# Reading a minibinder interface, edit by edit

The binder covers a mostly helical surface of its target, where hydrophobic side chains lie among lysines, glutamates and glutamines. That target is an RNA polymerase sigma-70 region 2 domain-containing protein from Sphingobacteriaceae, and the binder is a 90-residue miniprotein. Every structure and binding effect here is computed, not observed.

Target sequence: MHIDQIYIQYLKENDSKGIQLIYNKYARQIVTLIKQNNGSEDDGYDILQESLMDIYHMAHQRDFVLTTSFGSFLSLVCKRKWLNALKKKQREQVTNNEDELLYVEDKSYSEWEQMLLQIEKENHVMEMLGTLGQSCQDIIRRCLVEKQQERIAESLGITYAYLRKKKSECMSTLIKRVKESNIFKSLK

Starting binder sequence: DFLRDYLEKLKKIYKKMGNEAAAKAIQAILDNPEIFDKLKDLLENGDPFDGLDALSDFIKDNVPPDKLEEALTAALVAFVWAYGILRENQ

Here is the predicted structure of the unmutated complex.
């Protein structure tokens, strides 16, 4: 049973808070995937909603158990629905090009997987950043956007020497938490 | 060379994700041997913060202000992952 099985339960029970968590966590990546594959932003949200409804129905019809992450499963459902929507649109507008559509599907699947993996890596690093103490979060974010470290130290009310030491400790801690996670071990 | 292969792959991924600023910044690193070699040395032998500083300073000099946040976020993520991979077995 995958750790993400809780998301299936949220859908099955129509748990509004749990469903909002699903949207907060996955909507951006799904909409991005659809937009990169000949869709609009509205198409992305429509496909996400329809896909969540399908998963809801599957969970009610049988004991559905995730063998992969929920994000990977959701992406596959969304990709399938979107490709079927494109096939329907093409049949209504253009004759008999299903072989090209199937070839595009095979290439698009690999590209979608790569994008999903990168989005998951980004989410993980930013989540681990959020687990640091507030001073570390502030230091890392400020050092990313501001060039002059003496000005950063001044704005934070600390010495330059303390800033440099704290930055090194904060980054080392962030990297350690990312490396020690099961997510890093599985995604590398 | 791990870093070159990693950056080439990452450039393609970010372009597909619509983060053109990150993709262009990565291409600029790949096209500049002095910056590339500096980042490689810092990743393999340096303090993790010095490597991130070098990368973020390069991005700040080469990315328009309205695209900085998305490029710098990508840089932080890329650096943390690359550092984790390269230093895992050391």
């Amino acid at each position: 049973m995958h750790i993400d099985q809780i998301y299936i339960q949220y859908l099955k029970e129509n748990d509004s808070k749990g469903i909002q968590l699903i949207y907060n966590k996955y909507a951006r990546q799904i909409v991005t995937l659809i937009k990169q594959n000949n869709g609009s932003e509205d198409d992305g949200y429509d496909i996400l909603q329809e896909s969540l409804m399908d998963i809801y129905h599957m969970a009610h019809q049988r004991d559905f158990v995730l063998t992969t992450s929920f994000g990977s499963f959701l992406s596959l459902v969304c990709k399938r629905k979107w490709l079927n929507a494109l096939k329907k649109k093409q049949r209504e507008q253009v004759t008999n090009n299903e072989d090209e559509l199937l070839y595009v599907e095979d290439k698009s699947y690999s590209e979608w997987e790569q994008m999903l993996l990168q989005i998951e890596k980004e989410n993980h690093v930013m989540e681990m950043l959020g687990t640091l103490g507030q001073s570390c979060q502030d230091i890392i974010r400020r050092c990313l956007v501001e060039k002059q470290q003496e000005r950063i130290a001044e704005s934070l009310g600390i010495t330059y020497a303390y800033l440099r030491k704290k930055k090194s400790e904060c980054m080392s801690t962030l990297i350690k938490r990312v490396k020690e996670s099961n997510i890093f071990k599985s995604l590398k | 060379d791990f870093l070159r292969d990693y950056l080439e792959k990452l450039k393609k991924i970010y372009k597909k994700m619509g983060n053109e600023a990150a993709a262009k910044a990565i291409q600029a690193i790949l096209d500049n041997p002095e910056i590339f070699d500096k980042l490689k040395d810092l990743l393999e032998n340096g303090d993790p913060f010095d490597g991130l500083d070098a990368l973020s300073d390069f991005i700040k000099d080469n990315v328009p202000p309205d695209k900085l946040e998305e490029a710098l976020t990508a840089a932080l993520v890329a650096f943390v992952w690359a550092y984790g991979i390269l230093r895992e077995n050391q």

Each trial edits the best design so far and is compared with it. Edits and numbered helices always belong to the binder.

## The edge of the site at target Lys147

### Trial 1

Problem: What does K60L/E69P, in helices 4 and 5, do to the starting design?

Solution: The variant outperforms it in silico, and both edits are carried forward. Binder Lys60 hydrogen-bonds to the backbone of target Cys143, Leu144 and Glu146. Leucine gives up those bonds but still rests against target Val145 and Lys147, perhaps with less charge repulsion. Position 69 has no lasting target contact either way, though its contribution cannot be excluded.

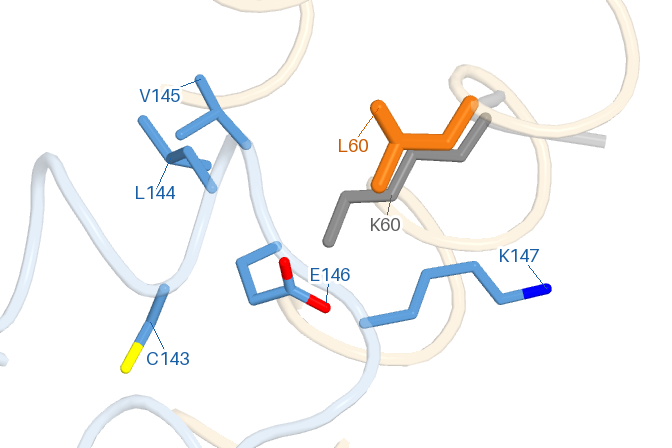
K60L beside target Cys143 through Lys147, with the old side chain gray, the new one orange and target residues blue. Only one of the repeated predictions is pictured each time, with dashes for its possible hydrogen bonds; only those that persist from model to model count as bonds in the text.

### Trial 2

Problem: How does L60A/F79K, in the same helices, fare?

Solution: By the model, it is less likely to bind. Alanine still touches target Lys147 but misses Val145, and lysine loses the contact binder Phe79 makes with target Met171. Both edits remove hydrophobic packing, so either could be responsible.

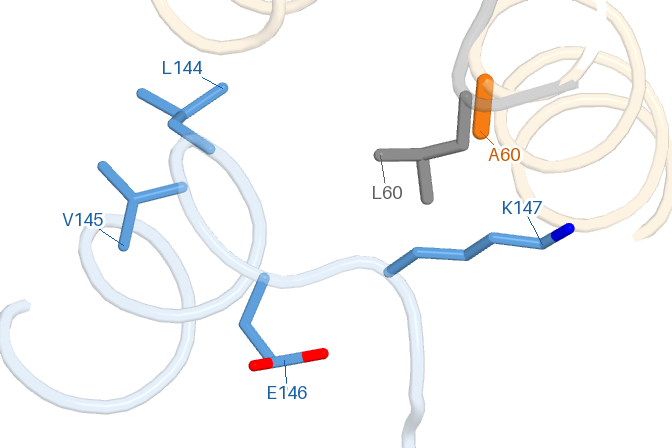
L60A beside target Leu144 through Lys147.

## Helix 5 and the surface around target Val125

### Trial 3

Problem: What follows from P64D/W81L, in a loop and helix 5?

Solution: This pair underperforms in silico. Binder Trp81 spreads across target Lys121, His124, Val125, Val178, Phe184 and Leu187, whereas the smaller leucine misses His124, Val178 and Leu187. Position 64 stays clear of the target, making the lost ring the likelier cause.

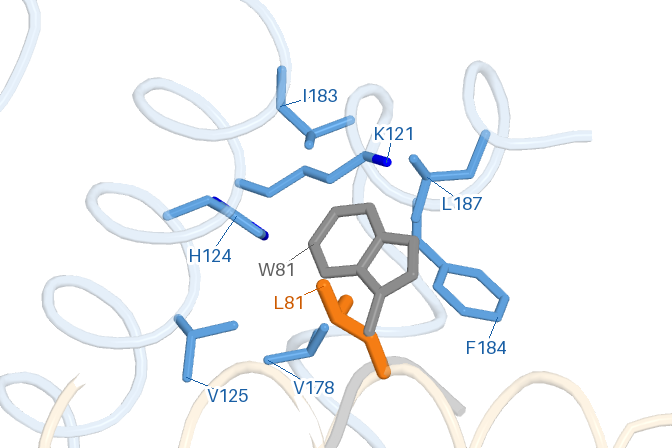
W81L among target residues including His124, Val125, Phe184 and Leu187.

### Trial 4

Problem: What about D50I/I85S, in helices 4 and 5?

Solution: Binding becomes less likely, by the model. Isoleucine cannot keep binder Asp50's salt bridge to target Arg164, and the small, polar serine only grazes target Phe184, where binder Ile85 packs. Either loss could matter.

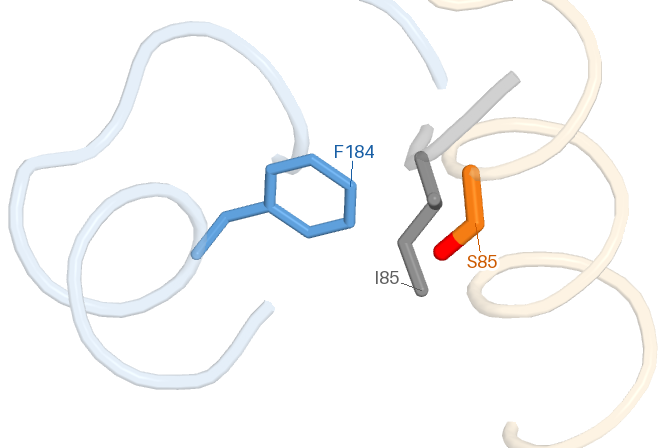
I85S beside target Phe184.

### Trial 5

Problem: How does K16R/L76F, in helices 1 and 5, compare?

Solution: It performs about equally in silico and is not kept. Arginine preserves the salt bridge to target Glu111. Binder Leu76 touches target Leu144, and phenylalanine additionally reaches Val125, Met126, Ile140, Met171 and Leu174, while binder Val80 loses target Ile175. Wider contact need not improve a prediction.

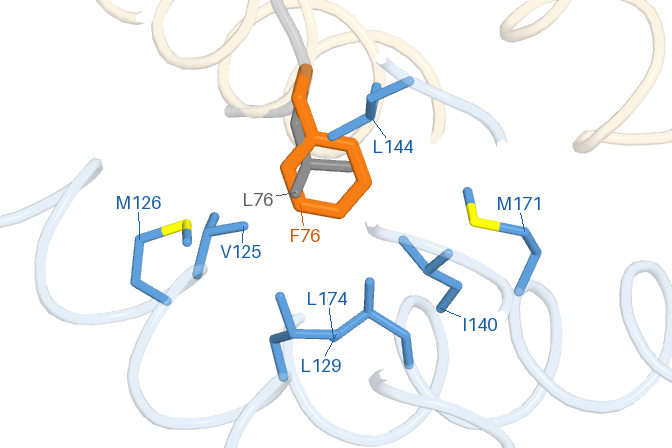
L76F among target residues including Val125, Leu144 and Met171.

### Trial 6

Problem: What happens with V80W/Q90E, in helix 5 and at the C-terminus?

Solution: The design underperforms by a wide margin in silico. Binder Val80 sits against target Val125, Ile175 and Val178. Tryptophan trades Val178 for Met171 and Leu174, while binder Leu52 and Ser56 lose target Leu144, suggesting that its bulk displaces helix 4. Position 90 only brushes target Lys179 in both designs.

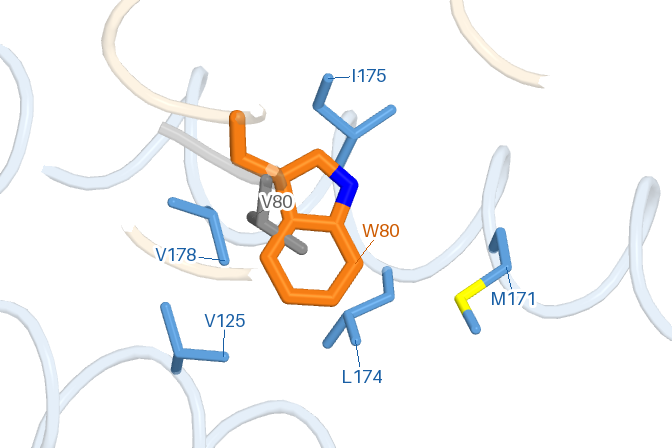
V80W among target Val125, Met171, Leu174, Ile175 and Val178.

## From target Cys143 across to Lys179

### Trial 7

Problem: What is the effect of F49M/D53Q, both in helix 4?

Solution: The model makes this variant more likely to bind, so it becomes the best design so far. Binder Phe49 touches target Lys167, and the flexible methionine also reaches Cys143 and Met171. Binder Asp53 has a hydrogen bond to target Gln149 and a salt bridge to Lys167. Glutamine instead lies against Cys143 and hydrogen-bonds to its backbone and to Lys167. The pair may fit this mixed surface more closely, but neither edit is tested alone.

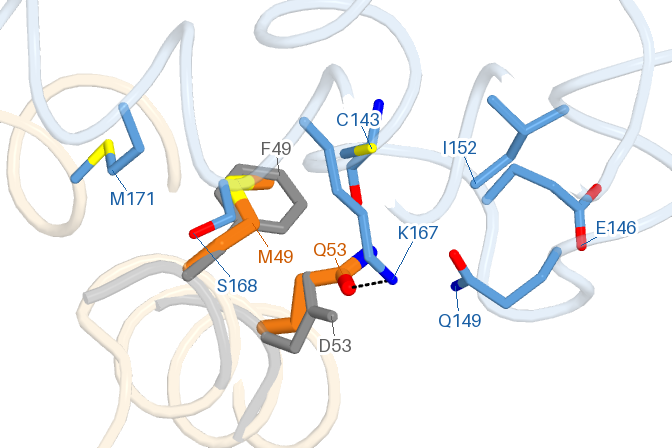
F49M/D53Q near target Cys143, Gln149, Lys167 and Met171.

### Trial 8

Problem: How does helix 5 respond to V80K/I85L?

Solution: The variant is far less likely to bind, by the model, which cannot place it reliably on the target. Its contacts are therefore unknown. Binder Val80 faces target Ile175 and Val178, a plausibly costly place to bury a charge, though the change at position 85, beside target Phe184, may contribute.

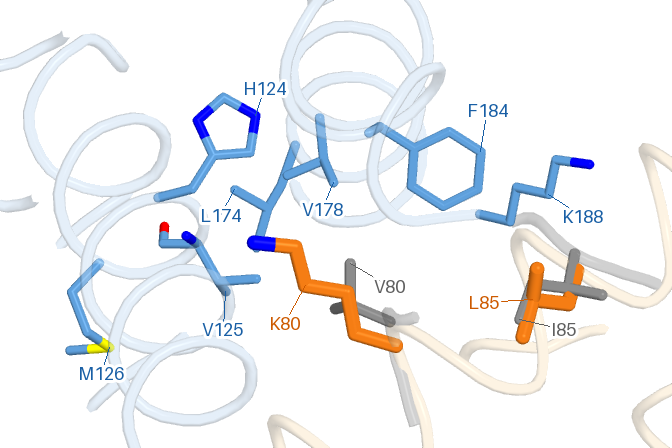
V80K/I85L laid onto the earlier design's pose, near target Val125, Val178 and Phe184.

### Trial 9

Problem: What comes of D57N/V77Q, in helices 4 and 5?

Solution: The two designs are about level in silico, and the earlier one stays. Position 57 still touches target Lys147. Glutamine keeps valine's contacts with target Lys121, Glu122 and Val125 and adds a hydrogen bond to Gln118. Binder Leu76 loses target Leu144 and binder Trp81 loses Leu187, possibly offsetting that gain.

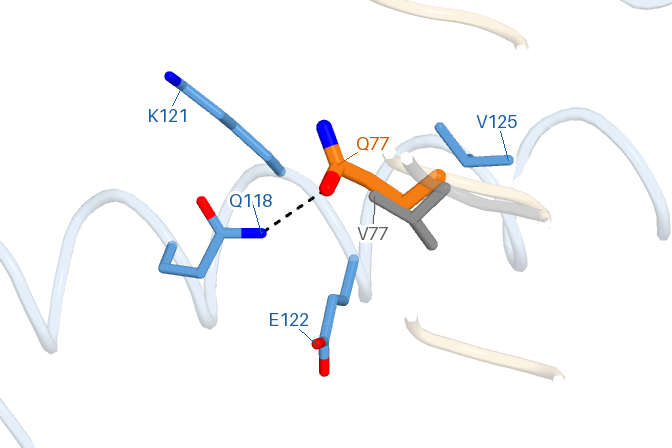
V77Q beside target Gln118, Lys121, Glu122 and Val125.

### Trial 10

Problem: What does D61E/E88D, in helix 4 and the tail, change?

Solution: Predicted binding hardly moves, and neither edit is kept. Either acid at position 61 forms a salt bridge with target Lys147. Position 88 exchanges a backbone hydrogen bond to target Lys179 for a salt bridge to Lys188. These long, flexible lysines seem to accommodate either acid.

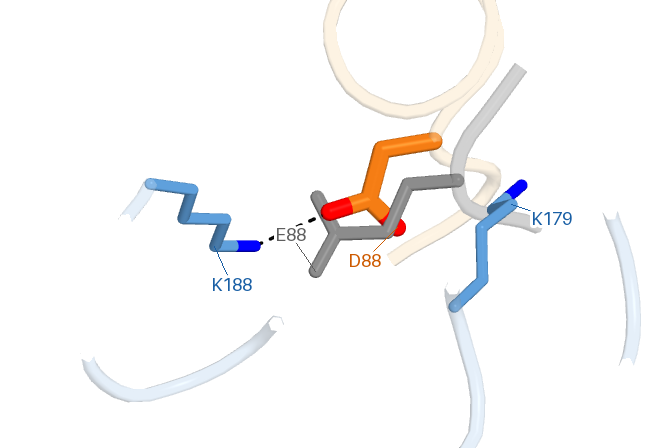
E88D near target Lys179 and Lys188.

### Trial 11

Problem: And Y83F/E88R, in helix 5 and the tail?

Solution: In silico it is roughly a tie, so the best design so far stands. Phenylalanine meets target Ile175 as tyrosine does, suggesting that the hydroxyl is dispensable. Arginine only skims target Lys179, losing the backbone hydrogen bond without evident cost.

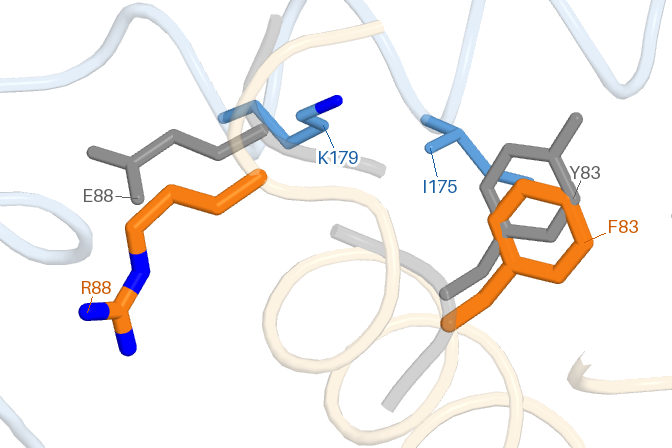
Y83F/E88R near target Ile175 and Lys179.

## The surface around target Gln118

### Trial 12

Problem: How does I13F/K15R, both in helix 1, turn out?

Solution: It underperforms in silico. Binder Ile13 touches target Gln118, and phenylalanine extends to Thr68, Met115 and Ile119. Binder Met17 leaves Gln118 for target Thr68, Ser69 and Ser72, and binder Tyr14 loses its hydrogen bond to Gln118. The ring may be shifting the helix, since position 15 makes no persistent contact.

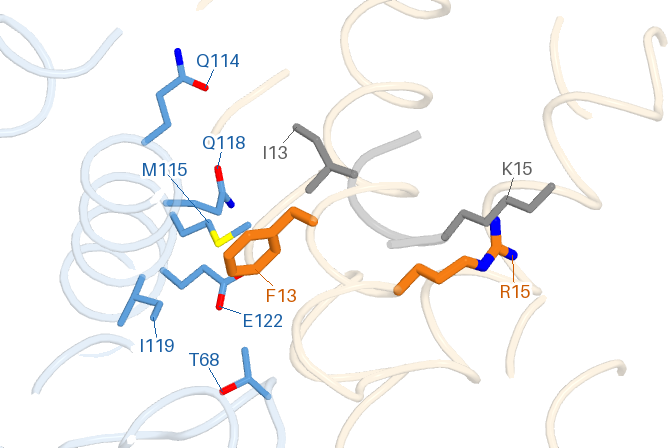
I13F/K15R near target Thr68, Met115, Gln118 and Ile119.

### Trial 13

Problem: What results from T73Y/V77Q, both in helix 5?

Solution: It is about as likely to bind, by the model, and is set aside. Binder Thr73 scarcely reaches target Met126, while tyrosine packs against it and Leu144. Gln77 trades target Lys121 for Met126. Binder Tyr14 again loses target Gln118, so gains and losses may cancel.

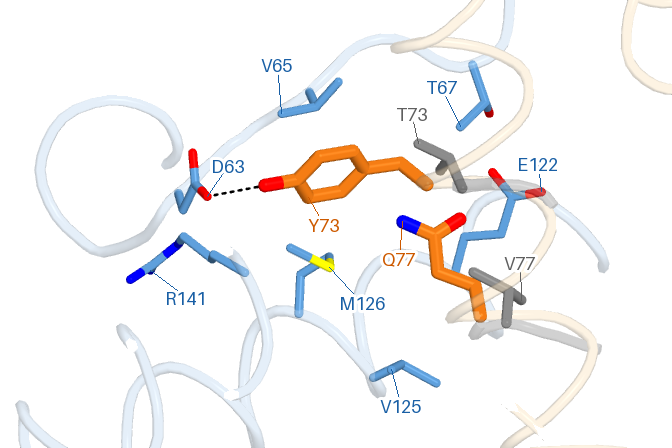
T73Y/V77Q near target Glu122, Val125 and Met126.

## The surface around target Leu144 and Met171

### Trial 14

Problem: Where does D61E/L72R, in helices 4 and 5, leave the design?

Solution: By the model, it is less likely to bind. Glu61 keeps the salt bridge to target Lys147, as in trial 10, which points toward the other edit. Arginine presses on target Leu144 and Val145, which leucine only grazes, bringing charge to a hydrophobic spot. Binder Gln53 also trades packing against target Cys143 for a hydrogen bond to Gln149.

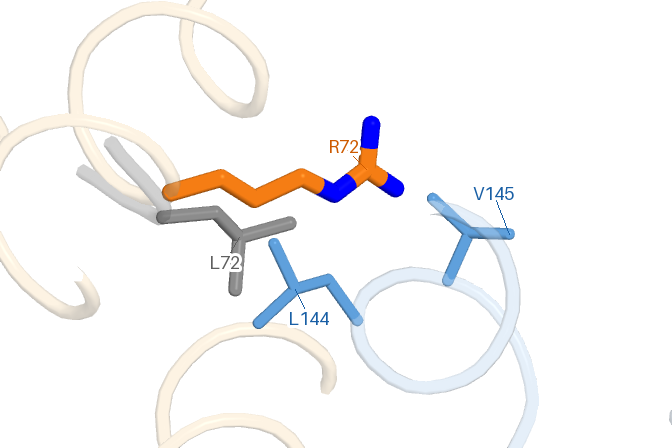
L72R beside target Leu144 and Val145.

### Trial 15

Problem: What does L72N/L76P do within helix 5?

Solution: It heavily underperforms in silico. Asparagine gains a hydrogen bond to the backbone of target Leu144, and proline still touches that residue. However, binder Gln53 loses its packing against target Cys143 and its bond to Lys167, and binder Ile85 loses target Phe184. Proline lacks a backbone amide hydrogen and may distort the helix.

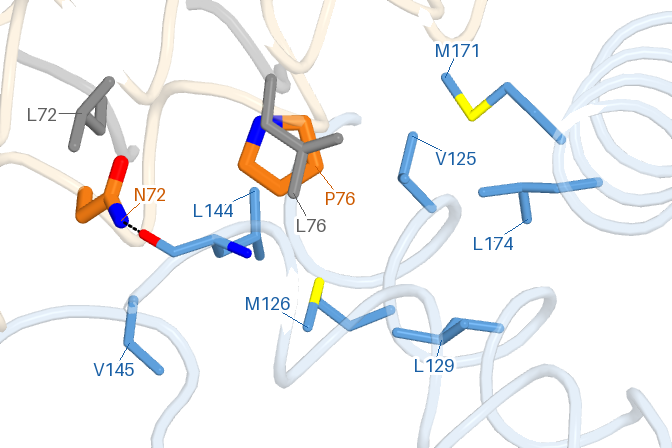
L72N/L76P near target Val125, Leu144, Val145 and Met171.

### Trial 16

Problem: How does D47E/M49L, around the start of helix 4, compare?

Solution: The modelled likelihood of binding falls. Glutamate loses binder Asp47's hydrogen bond to target Ser168. Leucine keeps target Lys167 and gains Arg164 but misses Cys143 and Met171, which the unbranched methionine reaches. Binder Pro48 and Phe79 also lose Met171, suggesting a looser fit.

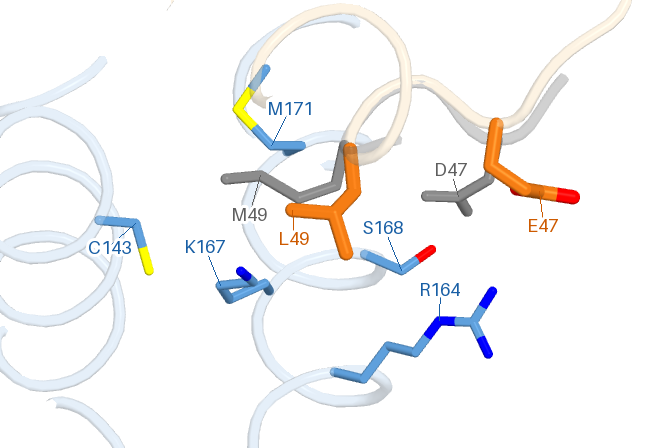
D47E/M49L near target Cys143, Lys167, Ser168 and Met171.

### Trial 17

Problem: What is the outcome of G18H/L72V, in a loop and helix 5?

Solution: The pair underperforms in silico. Histidine just brushes target Ser72, where glycine has no steady contact. Valine settles against target Leu144, and binder Gln53 loses its packing against target Cys143. These small changes do not clearly explain the result.

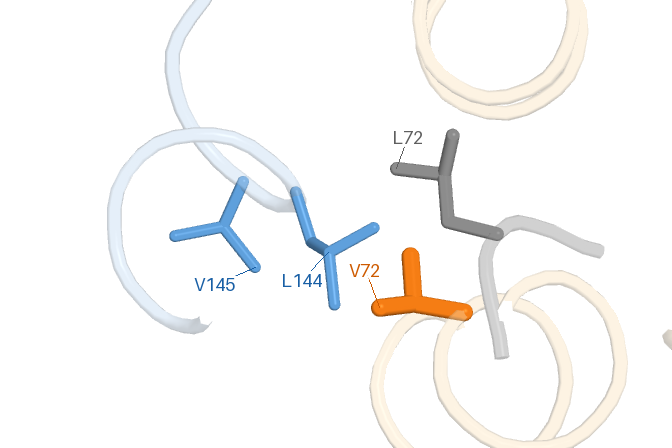
L72V beside target Leu144 and Val145.

### Trial 18

Problem: What follows from M49I/W81D, in helices 4 and 5?

Solution: Binding is much less likely, by the model. Aspartate forms a salt bridge with target Lys121 but gives up tryptophan's contacts with His124, Val125, Val178 and Leu187. Isoleucine misses target Cys143, and binder Gln53 loses its bond to target Lys167. The new charge pair apparently cannot repay these losses.

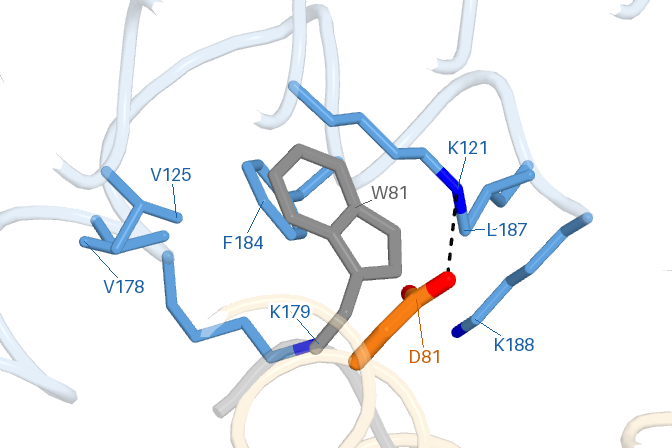
W81D among target residues including Lys121, Val125 and Phe184.

## What this target wants from a binder

The overall best design comes from trial 7. It carries F49M/D53Q/K60L/E69P, outperforms the start in silico and has a confidently predicted interface.

Final binder sequence: DFLRDYLEKLKKIYKKMGNEAAAKAIQAILDNPEIFDKLKDLLENGDPMDGLQALSDFILDNVPPDKLPEALTAALVAFVWAYGILRENQ

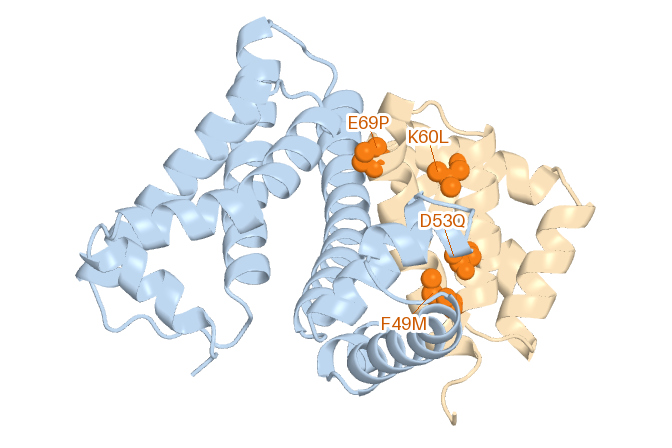
The final complex, with the target pale blue, the binder pale orange and side chains that differ from the start as orange spheres.

Because edits come in pairs, preferences at single positions are inferences. On helix 5, the predictions favor a broad aromatic at 81, spanning the surface from target Val125 to Phe184, and a compact hydrophobic side chain at 80, against Ile175 and Val178. They also favor retaining binder Leu72, Phe79 and Ile85.

In and beside helix 4, they favor methionine at 49 with glutamine at 53, meeting target Cys143, Lys167 and Met171. Leucine suits position 60, against target Val145 and Lys147, and aspartate suits 47, bonded to target Ser168. On helix 1, they favor keeping binder Ile13 and Tyr14 against target Gln118.

Positions 16, 57, 61, 73, 77, 83 and 88 appear tolerant of the substitutions tried, and 76 accepts phenylalanine. The predictions argue against bulk or charge at 80, a smaller side chain at 81, proline at 76, and new contacts gained by disturbing the neighboring packing.